# Editing a minibinder against a Bacteroidota response regulator

The target was a response regulator from Bacteroidota, or possibly one domain of it.

Target sequence: MQKHILIIDDNKDLLTMLTAMLKTRGYQVSVSETAEAILDRVKEVKPDLIMMDMLLSGADGRDVCRLIKGDEAIAAIPLLMLSAYPQAVDDCLAAGADGFVEKPFDMKVLLSKLSSLHG

Starting binder: MDKEEWKKDLIKAKKKNKKEIKGLKKILSGEGAKYLSEPEKEKLNFQIFQLESEVKKIERIIKEIDEEQ

The predicted pose of the binder on its target:
Amino acid sequence: MQKHILIIDDNKDLLTMLTAMLKTRGYQVSVSETAEAILDRVKEVKPDLIMMDMLLSGADGRDVCRLIKGDEAIAAIPLLMLSAYPQAVDDCLAAGADGFVEKPFDMKVLLSKLSSLHG
Amino acid sequence: MDKEEWKKDLIKAKKKNKKEIKGLKKILSGEGAKYLSEPEKEKLNFQIFQLESEVKKIERIIKEIDEEQ
Repeated sequence: MQKHILIIDDNKDLLTMLTAMLKTRGYQVSVSETAEAILDRVKEVKPDLIMMDMLLSGADGRDVCRLIKGDEAIAAIPLLMLSAYPQAVDDCLAAGADGFVEKPFDMKVLLSKLSSLHG
Repeated sequence: MDKEEWKKDLIKAKKKNKKEIKGLKKILSGEGAKYLSEPEKEKLNFQIFQLESEVKKIERIIKEIDEEQ
């Protein structure tokens, strides 16, 4: 069964590159460049895993994570937080993130984390 | 989150990222580059791309914080 990843990041160039790399590894990929109406977006997409950047325009990804994890319909979806922010790990986990990847990341490390989260 | 604490952490992250970009670019432009395989060069370039994208996002977010004050 092909796993479906929703990537939430407002960096268009990174989204394009990650989408191509993940599709080559057999994932279905949907993207969101914004946190606007993200609860509705997640419910529409129904992904197997969410990959979300901590730094989003107009939103702190930790707050968005709290919103997602507080919504009973979608709280169970594994959420991987990405961040270049060196002190963010504890705050991301406290917000409910199921994993954390520090930027810059190696694709092998990212793929390993994704595999471990979606099982 | 307290925006002033967040801003302080963002400034630290920006400085760290800029220092790392300098180091990686020096490796790619220096004599040591002749010892790198094409896949190794691609990894370094991807790291630089990620770091530069983060610096731009950090600078934008800092401006947003400053403009709200």

All complexes described here were modelled, and every binding outcome was a prediction rather than a measurement.

## I61H

The first variant put histidine in place of Ile61, a binder helix 3 residue that rested against target Leu55. Predicted affinity was higher, and this variant became the parent sequence. His61 kept the Leu55 contact, reached target Leu56 and Ser57, and hydrogen-bonded to target Asp10. A ring able both to pack and to hydrogen-bond probably suited these partly polar loops, although contacts also shifted elsewhere.

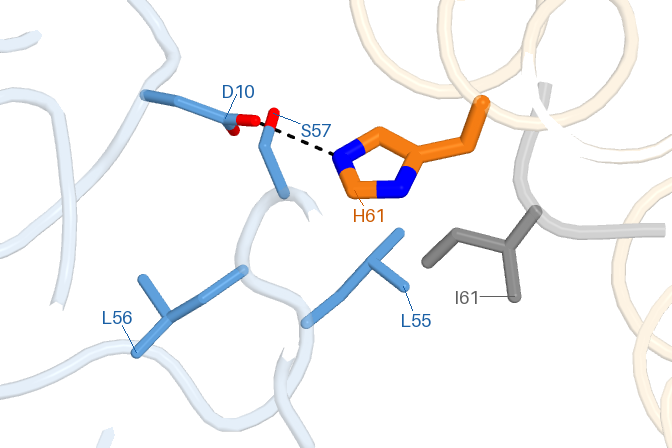
I61H beside target Asp10, Leu55, Leu56 and Ser57, with the old side chain gray, the new one orange and target residues blue. Only one of the repeated predictions is pictured each time, with dashes for its possible hydrogen bonds; some don't hold up in repeat predictions, and the text doesn't count them.

## W6E

Binder Trp6, which lay against target Leu55 from helix 1, became glutamate. The modelled interaction got weaker, so tryptophan stayed. Glu6 gave up the packing and sat near target Asp60, suggesting that a useful nonpolar contact had been traded for charge repulsion.

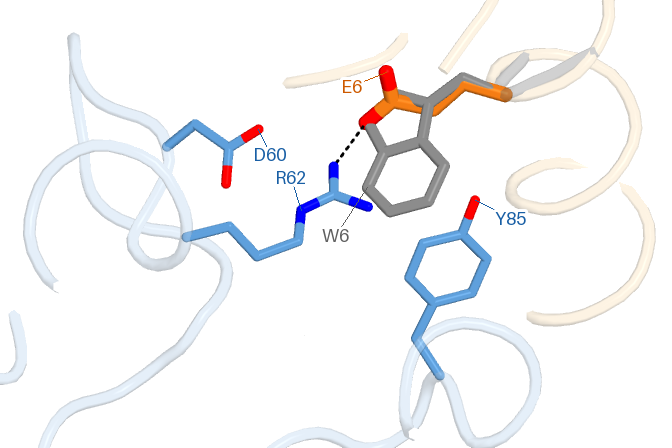
W6E near target Asp60, Arg62 and Tyr85, with the old binder overlaid on the new pose.

## L24F + Q47L

This variant changed binder Leu24 in helix 1, which had no consistent target contact, and Gln47 in helix 3, which only grazed target Pro104. The pair was predicted to strengthen binding, and both edits were kept. Leu47 settled against Pro104, binder Lys43 reached target Asp106, and Phe24 remained off the interface. Leucine against the nonpolar proline ring was the more obvious explanation, but neither edit was tested alone.

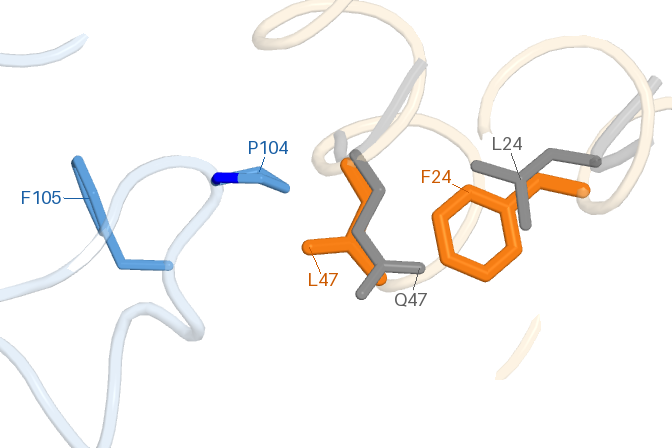
L24F + Q47L, shown with target Pro104 and Phe105.

## S53D

In binder helix 3, Ser53 hydrogen-bonded to target Asn11. Replacing it with aspartate was predicted to diminish binding, and the edit was dropped. Asp53 still bonded to Asn11 but brought a negative charge close to target Asp9, while the salt bridge from binder Lys56 to target Asp13 disappeared. This acidic patch seemed to prefer a neutral partner at that position.

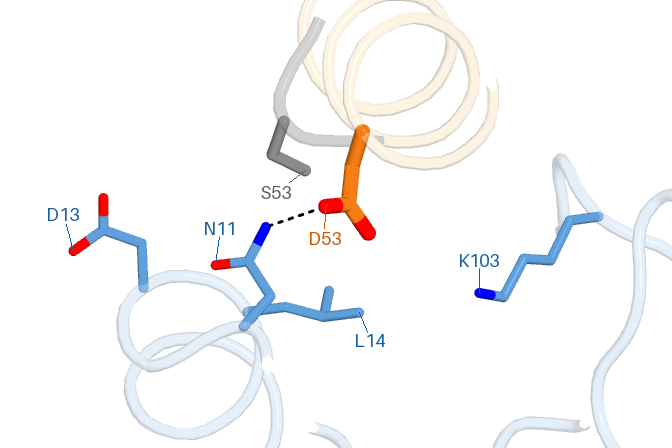
S53D among target Asn11, Asp13, Leu14 and Lys103.

## H61R

Arginine replaced binder His61, which bonded to target Asp10 and touched Leu55, Leu56 and Ser57. Predicted affinity was far lower, and the parent sequence kept histidine. Of those partners, Arg61 retained only Leu55. Although arginine can pair with aspartate, its long, flexible chain probably fitted this site less well than the compact ring.

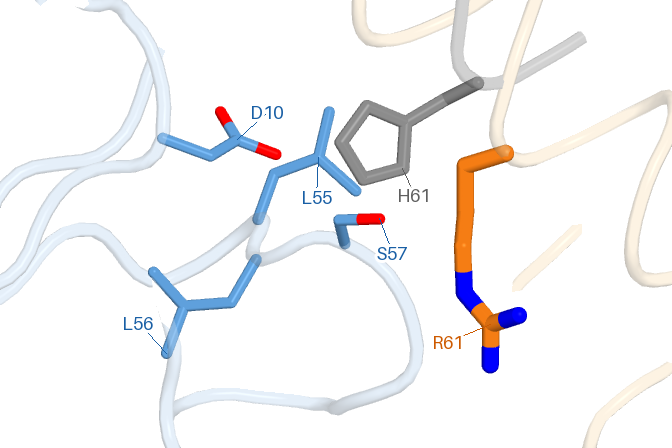
H61R beside target Asp10, Leu55, Leu56 and Ser57.

## L51F + K56Y

Aromatic residues replaced two side chains in binder helix 3: Leu51, which touched target Pro104, and Lys56, which formed a salt bridge with target Asp13. This variant was expected to be a much weaker binder and was set aside. Phe51 still met Pro104, whereas Tyr56 found no lasting partner. Losing the charge pair was a plausible cause, though the extra bulk at position 51 could also have contributed.

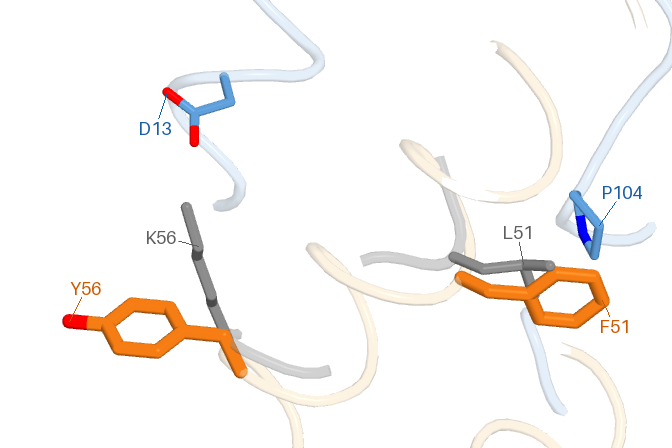
L51F + K56Y with target Asp13 and Pro104.

## Q50M

Gln50 in binder helix 3 lay against target Pro104 and Phe105 and hydrogen-bonded to the Phe105 backbone. With methionine there, the modelled interaction got weaker, so glutamine was retained. Met50 preserved the packing and added target Leu14, but lacked the amide that made the backbone bond. Extra nonpolar contact apparently did not repay that loss.

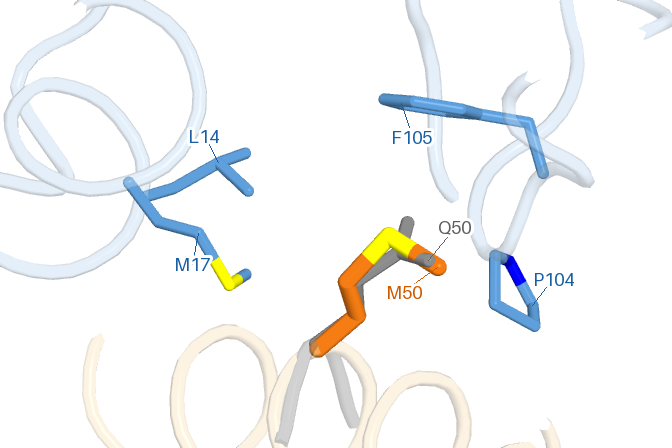
Q50M among target Leu14, Met17, Pro104 and Phe105.

## M1F + W6E

These edits changed the binder's terminal Met1, which brushed target Asp60, and Trp6, which in this parent sequence touched target Met54 and Leu55. Together they were predicted to weaken binding greatly, and neither was kept. Phe1 made no stable contact. Glu6 formed a salt bridge with target Arg62, but the tryptophan packing vanished, as did the contact between binder Leu10 and target Leu55. Lost packing could explain both Glu6 variants, although the larger drop here could not be assigned to one edit.

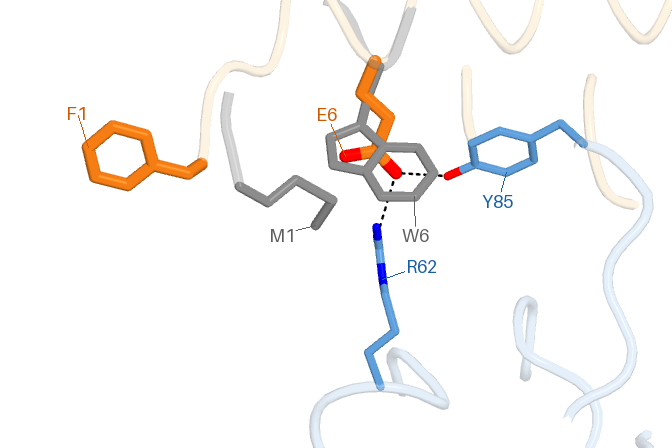
M1F + W6E with target Arg62 and Tyr85, the old binder superimposed on the new pose.

## A13V

Ala13 in binder helix 1, which touched target Tyr85, became valine. The edit was predicted to boost binding and joined the parent sequence. Val13 rested against target Ala84 instead, with no other contacts changing. Its larger, branched side chain may have filled the space beside this loop more snugly.

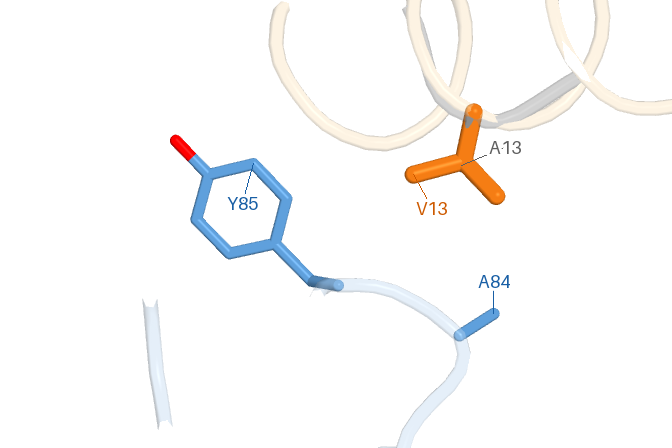
A13V next to target Ala84 and Tyr85.

## N45Y

Tyrosine replaced Asn45, a binder helix 3 residue without a regular target partner. Predicted affinity was about the same, and the edit was not adopted. Tyr45 did not engage the target either, so its large ring presumably had little to contribute.

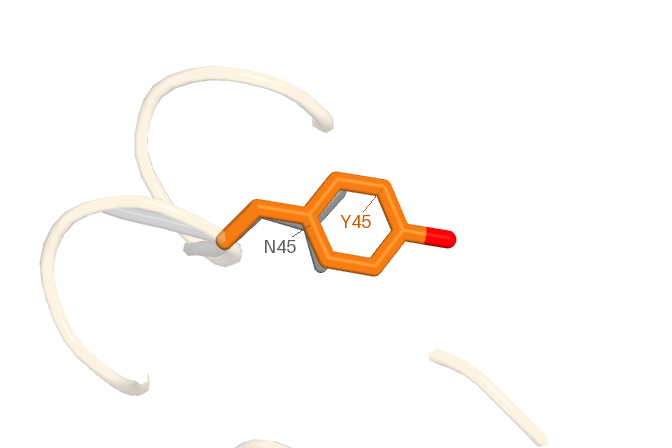
N45Y, with no target residue near enough to draw.

## S53D in the Val13 background

Binder Ser53, still hydrogen-bonded to target Asn11, was changed to aspartate in the updated parent sequence. The modelled interaction got much weaker, and serine stayed. Asp53 again kept the bond while sitting near target Asp9, consistent with repulsion. Binder Trp6 also shifted off target Leu55, and binder Lys16 lost its salt bridge to target Glu102, so the disturbance appeared to extend to helix 1.

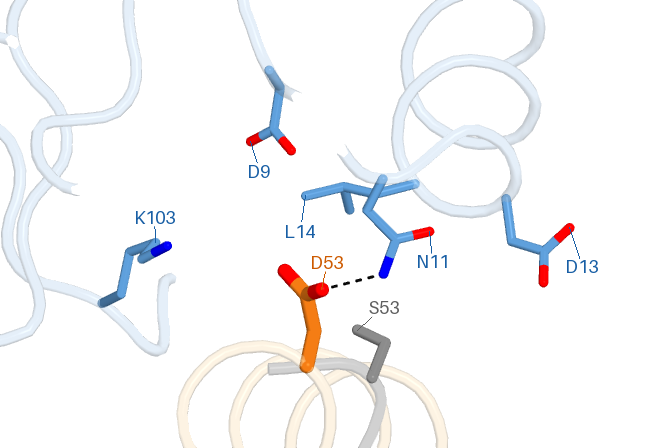
S53D with target Asp9, Asn11, Asp13, Leu14 and Lys103.

## K16R

Lys16 in binder helix 1, paired with target Glu102, was exchanged for arginine. Predicted binding hardly moved, and lysine remained. Arg16 only skimmed target Ala84, Pro86 and Glu102. Since the salt bridge went without a clear penalty, it was probably not a major anchor.

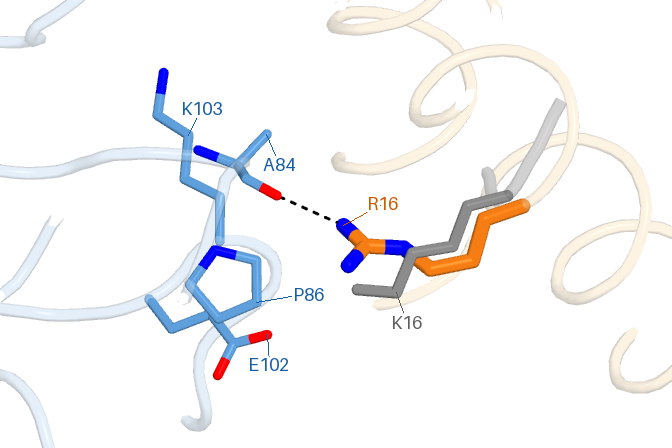
K16R near target Ala84, Pro86, Glu102 and Lys103.

## E52K + H61R

This variant edited binder helix 3 at Glu52, which had no persistent target contact, and at His61, which engaged target Asp10 and the Leu55 to Ser57 stretch. It was expected to be a far weaker binder and was discarded. Lys52 found no partner, and Arg61 again held only Leu55. The resemblance to H61R alone suggested that losing histidine drove the decline.

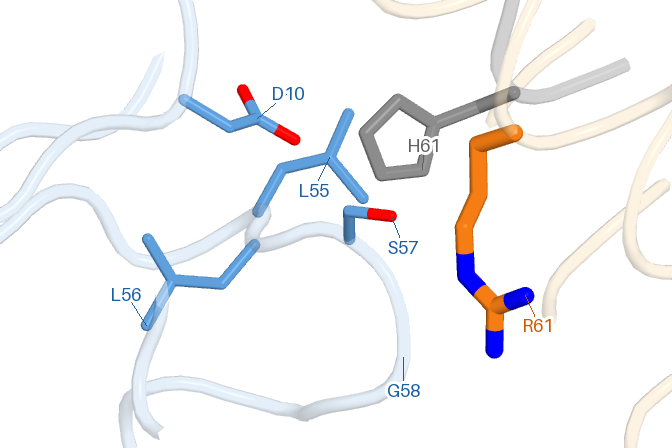
H61R with target Asp10, Leu55, Leu56, Ser57 and Gly58.

## E52K

Binder Glu52, which lay off the interface, was next changed to lysine by itself. Predicted affinity was essentially unchanged, and the parent sequence stood. Lys52 also stayed clear of the target, which supported H61R as the damaging half of the preceding pair.

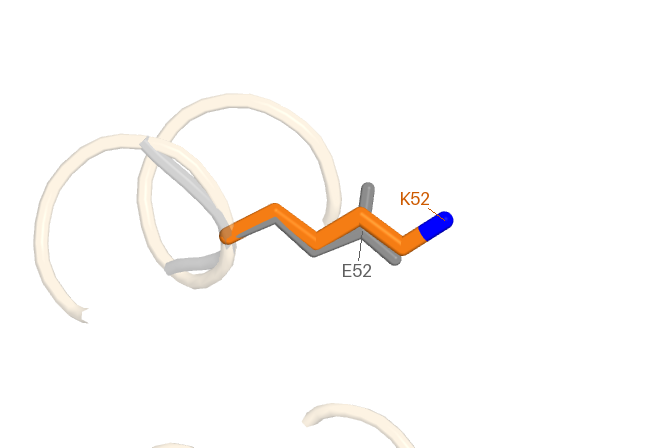
E52K, with no target residue within drawing range.

## E20Q

Glu20 in binder helix 1 made only glancing contact with target Pro104. Swapping it for glutamine left the modelled interaction about as strong, and the edit was not carried forward. Gln20 had no lasting contact, and binder Trp6 lost touch with target Asp60. Neither contact seemed to matter much.

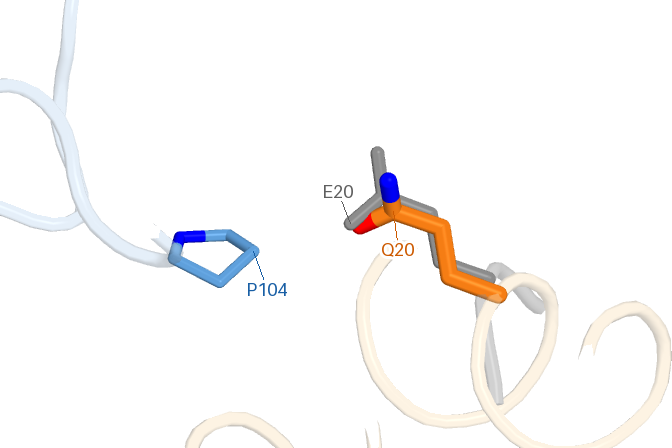
E20Q near target Pro104.

## E4K

Lysine replaced Glu4, which sat early in binder helix 1 without a target partner. The variant was expected to bind about as well as the parent sequence, which was retained. Lys4 gained no contact, so the reversed charge was probably too remote to matter. Binder Trp6 again left target Asp60 at no evident cost.

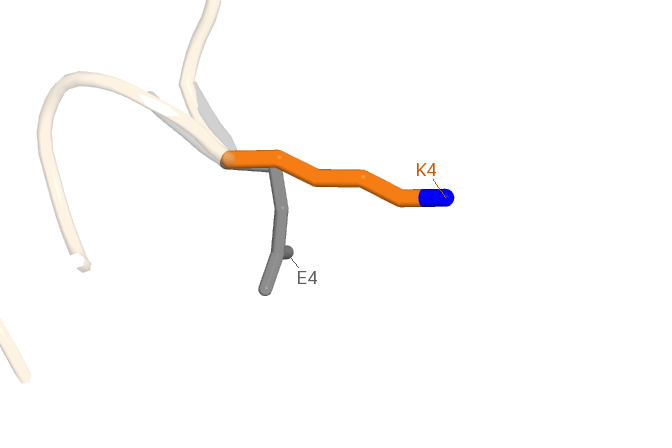
E4K, with no target residue close enough to show.

## A13V + L24F + Q47L + I61H

The best design combined these four edits. Its predicted affinity was far higher than that of the starting binder, and its interface was modelled with confidence.

Final binder: MDKEEWKKDLIKVKKKNKKEIKGFKKILSGEGAKYLSEPEKEKLNFLIFQLESEVKKIERHIKEIDEEQ

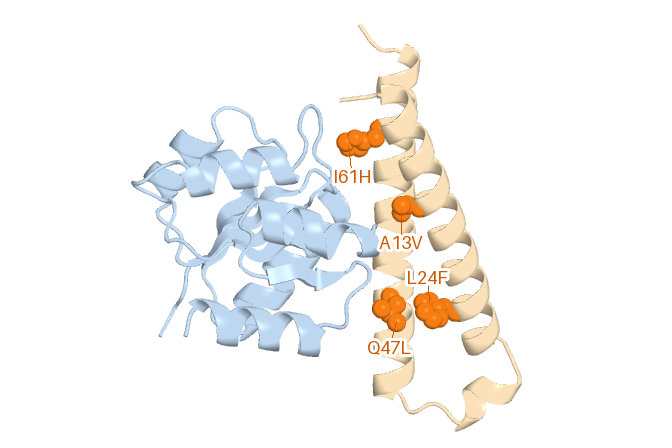
The whole final complex, with the target pale blue, the binder pale orange and the side chains changed by A13V + L24F + Q47L + I61H as orange spheres.

## What the predictions favored

Binder helix 3 carried most of the interface. Facing the target's acidic patch, the predictions favored positive or neutral polar side chains. Binder Lys57, never edited, paired with target Asp9, Asp10 and Asp53, and binder Lys56 paired with target Asp13. Neutral Ser53 on the binder bonded to target Asn11, while binder His61 linked target Asp10 to the Leu55 loop. Binder Glu54, also untested, was an acidic exception that paired with target Lys103.

The target's nonpolar surface, including Leu14, Met17, Met21, Pro104, Phe105 and Met107, was covered by binder Phe46, Leu47, Phe49 and Leu51. Among these, binder Gln50 supplied an amide for the target Phe105 backbone. From helix 1, the predictions favored hydrophobic support, with binder Trp6 and Leu10 on target Leu55 and binder Val13 on target Ala84.

The binder edits to avoid were glutamate at 6, aspartate at 53, methionine at 50, arginine at 61 and the L51F + K56Y pair. Those tried at 4, 16, 20, 45 and 52 made little predicted difference. Overall, the models favored adding close packing while preserving the hydrogen bonds and salt bridges of helix 3.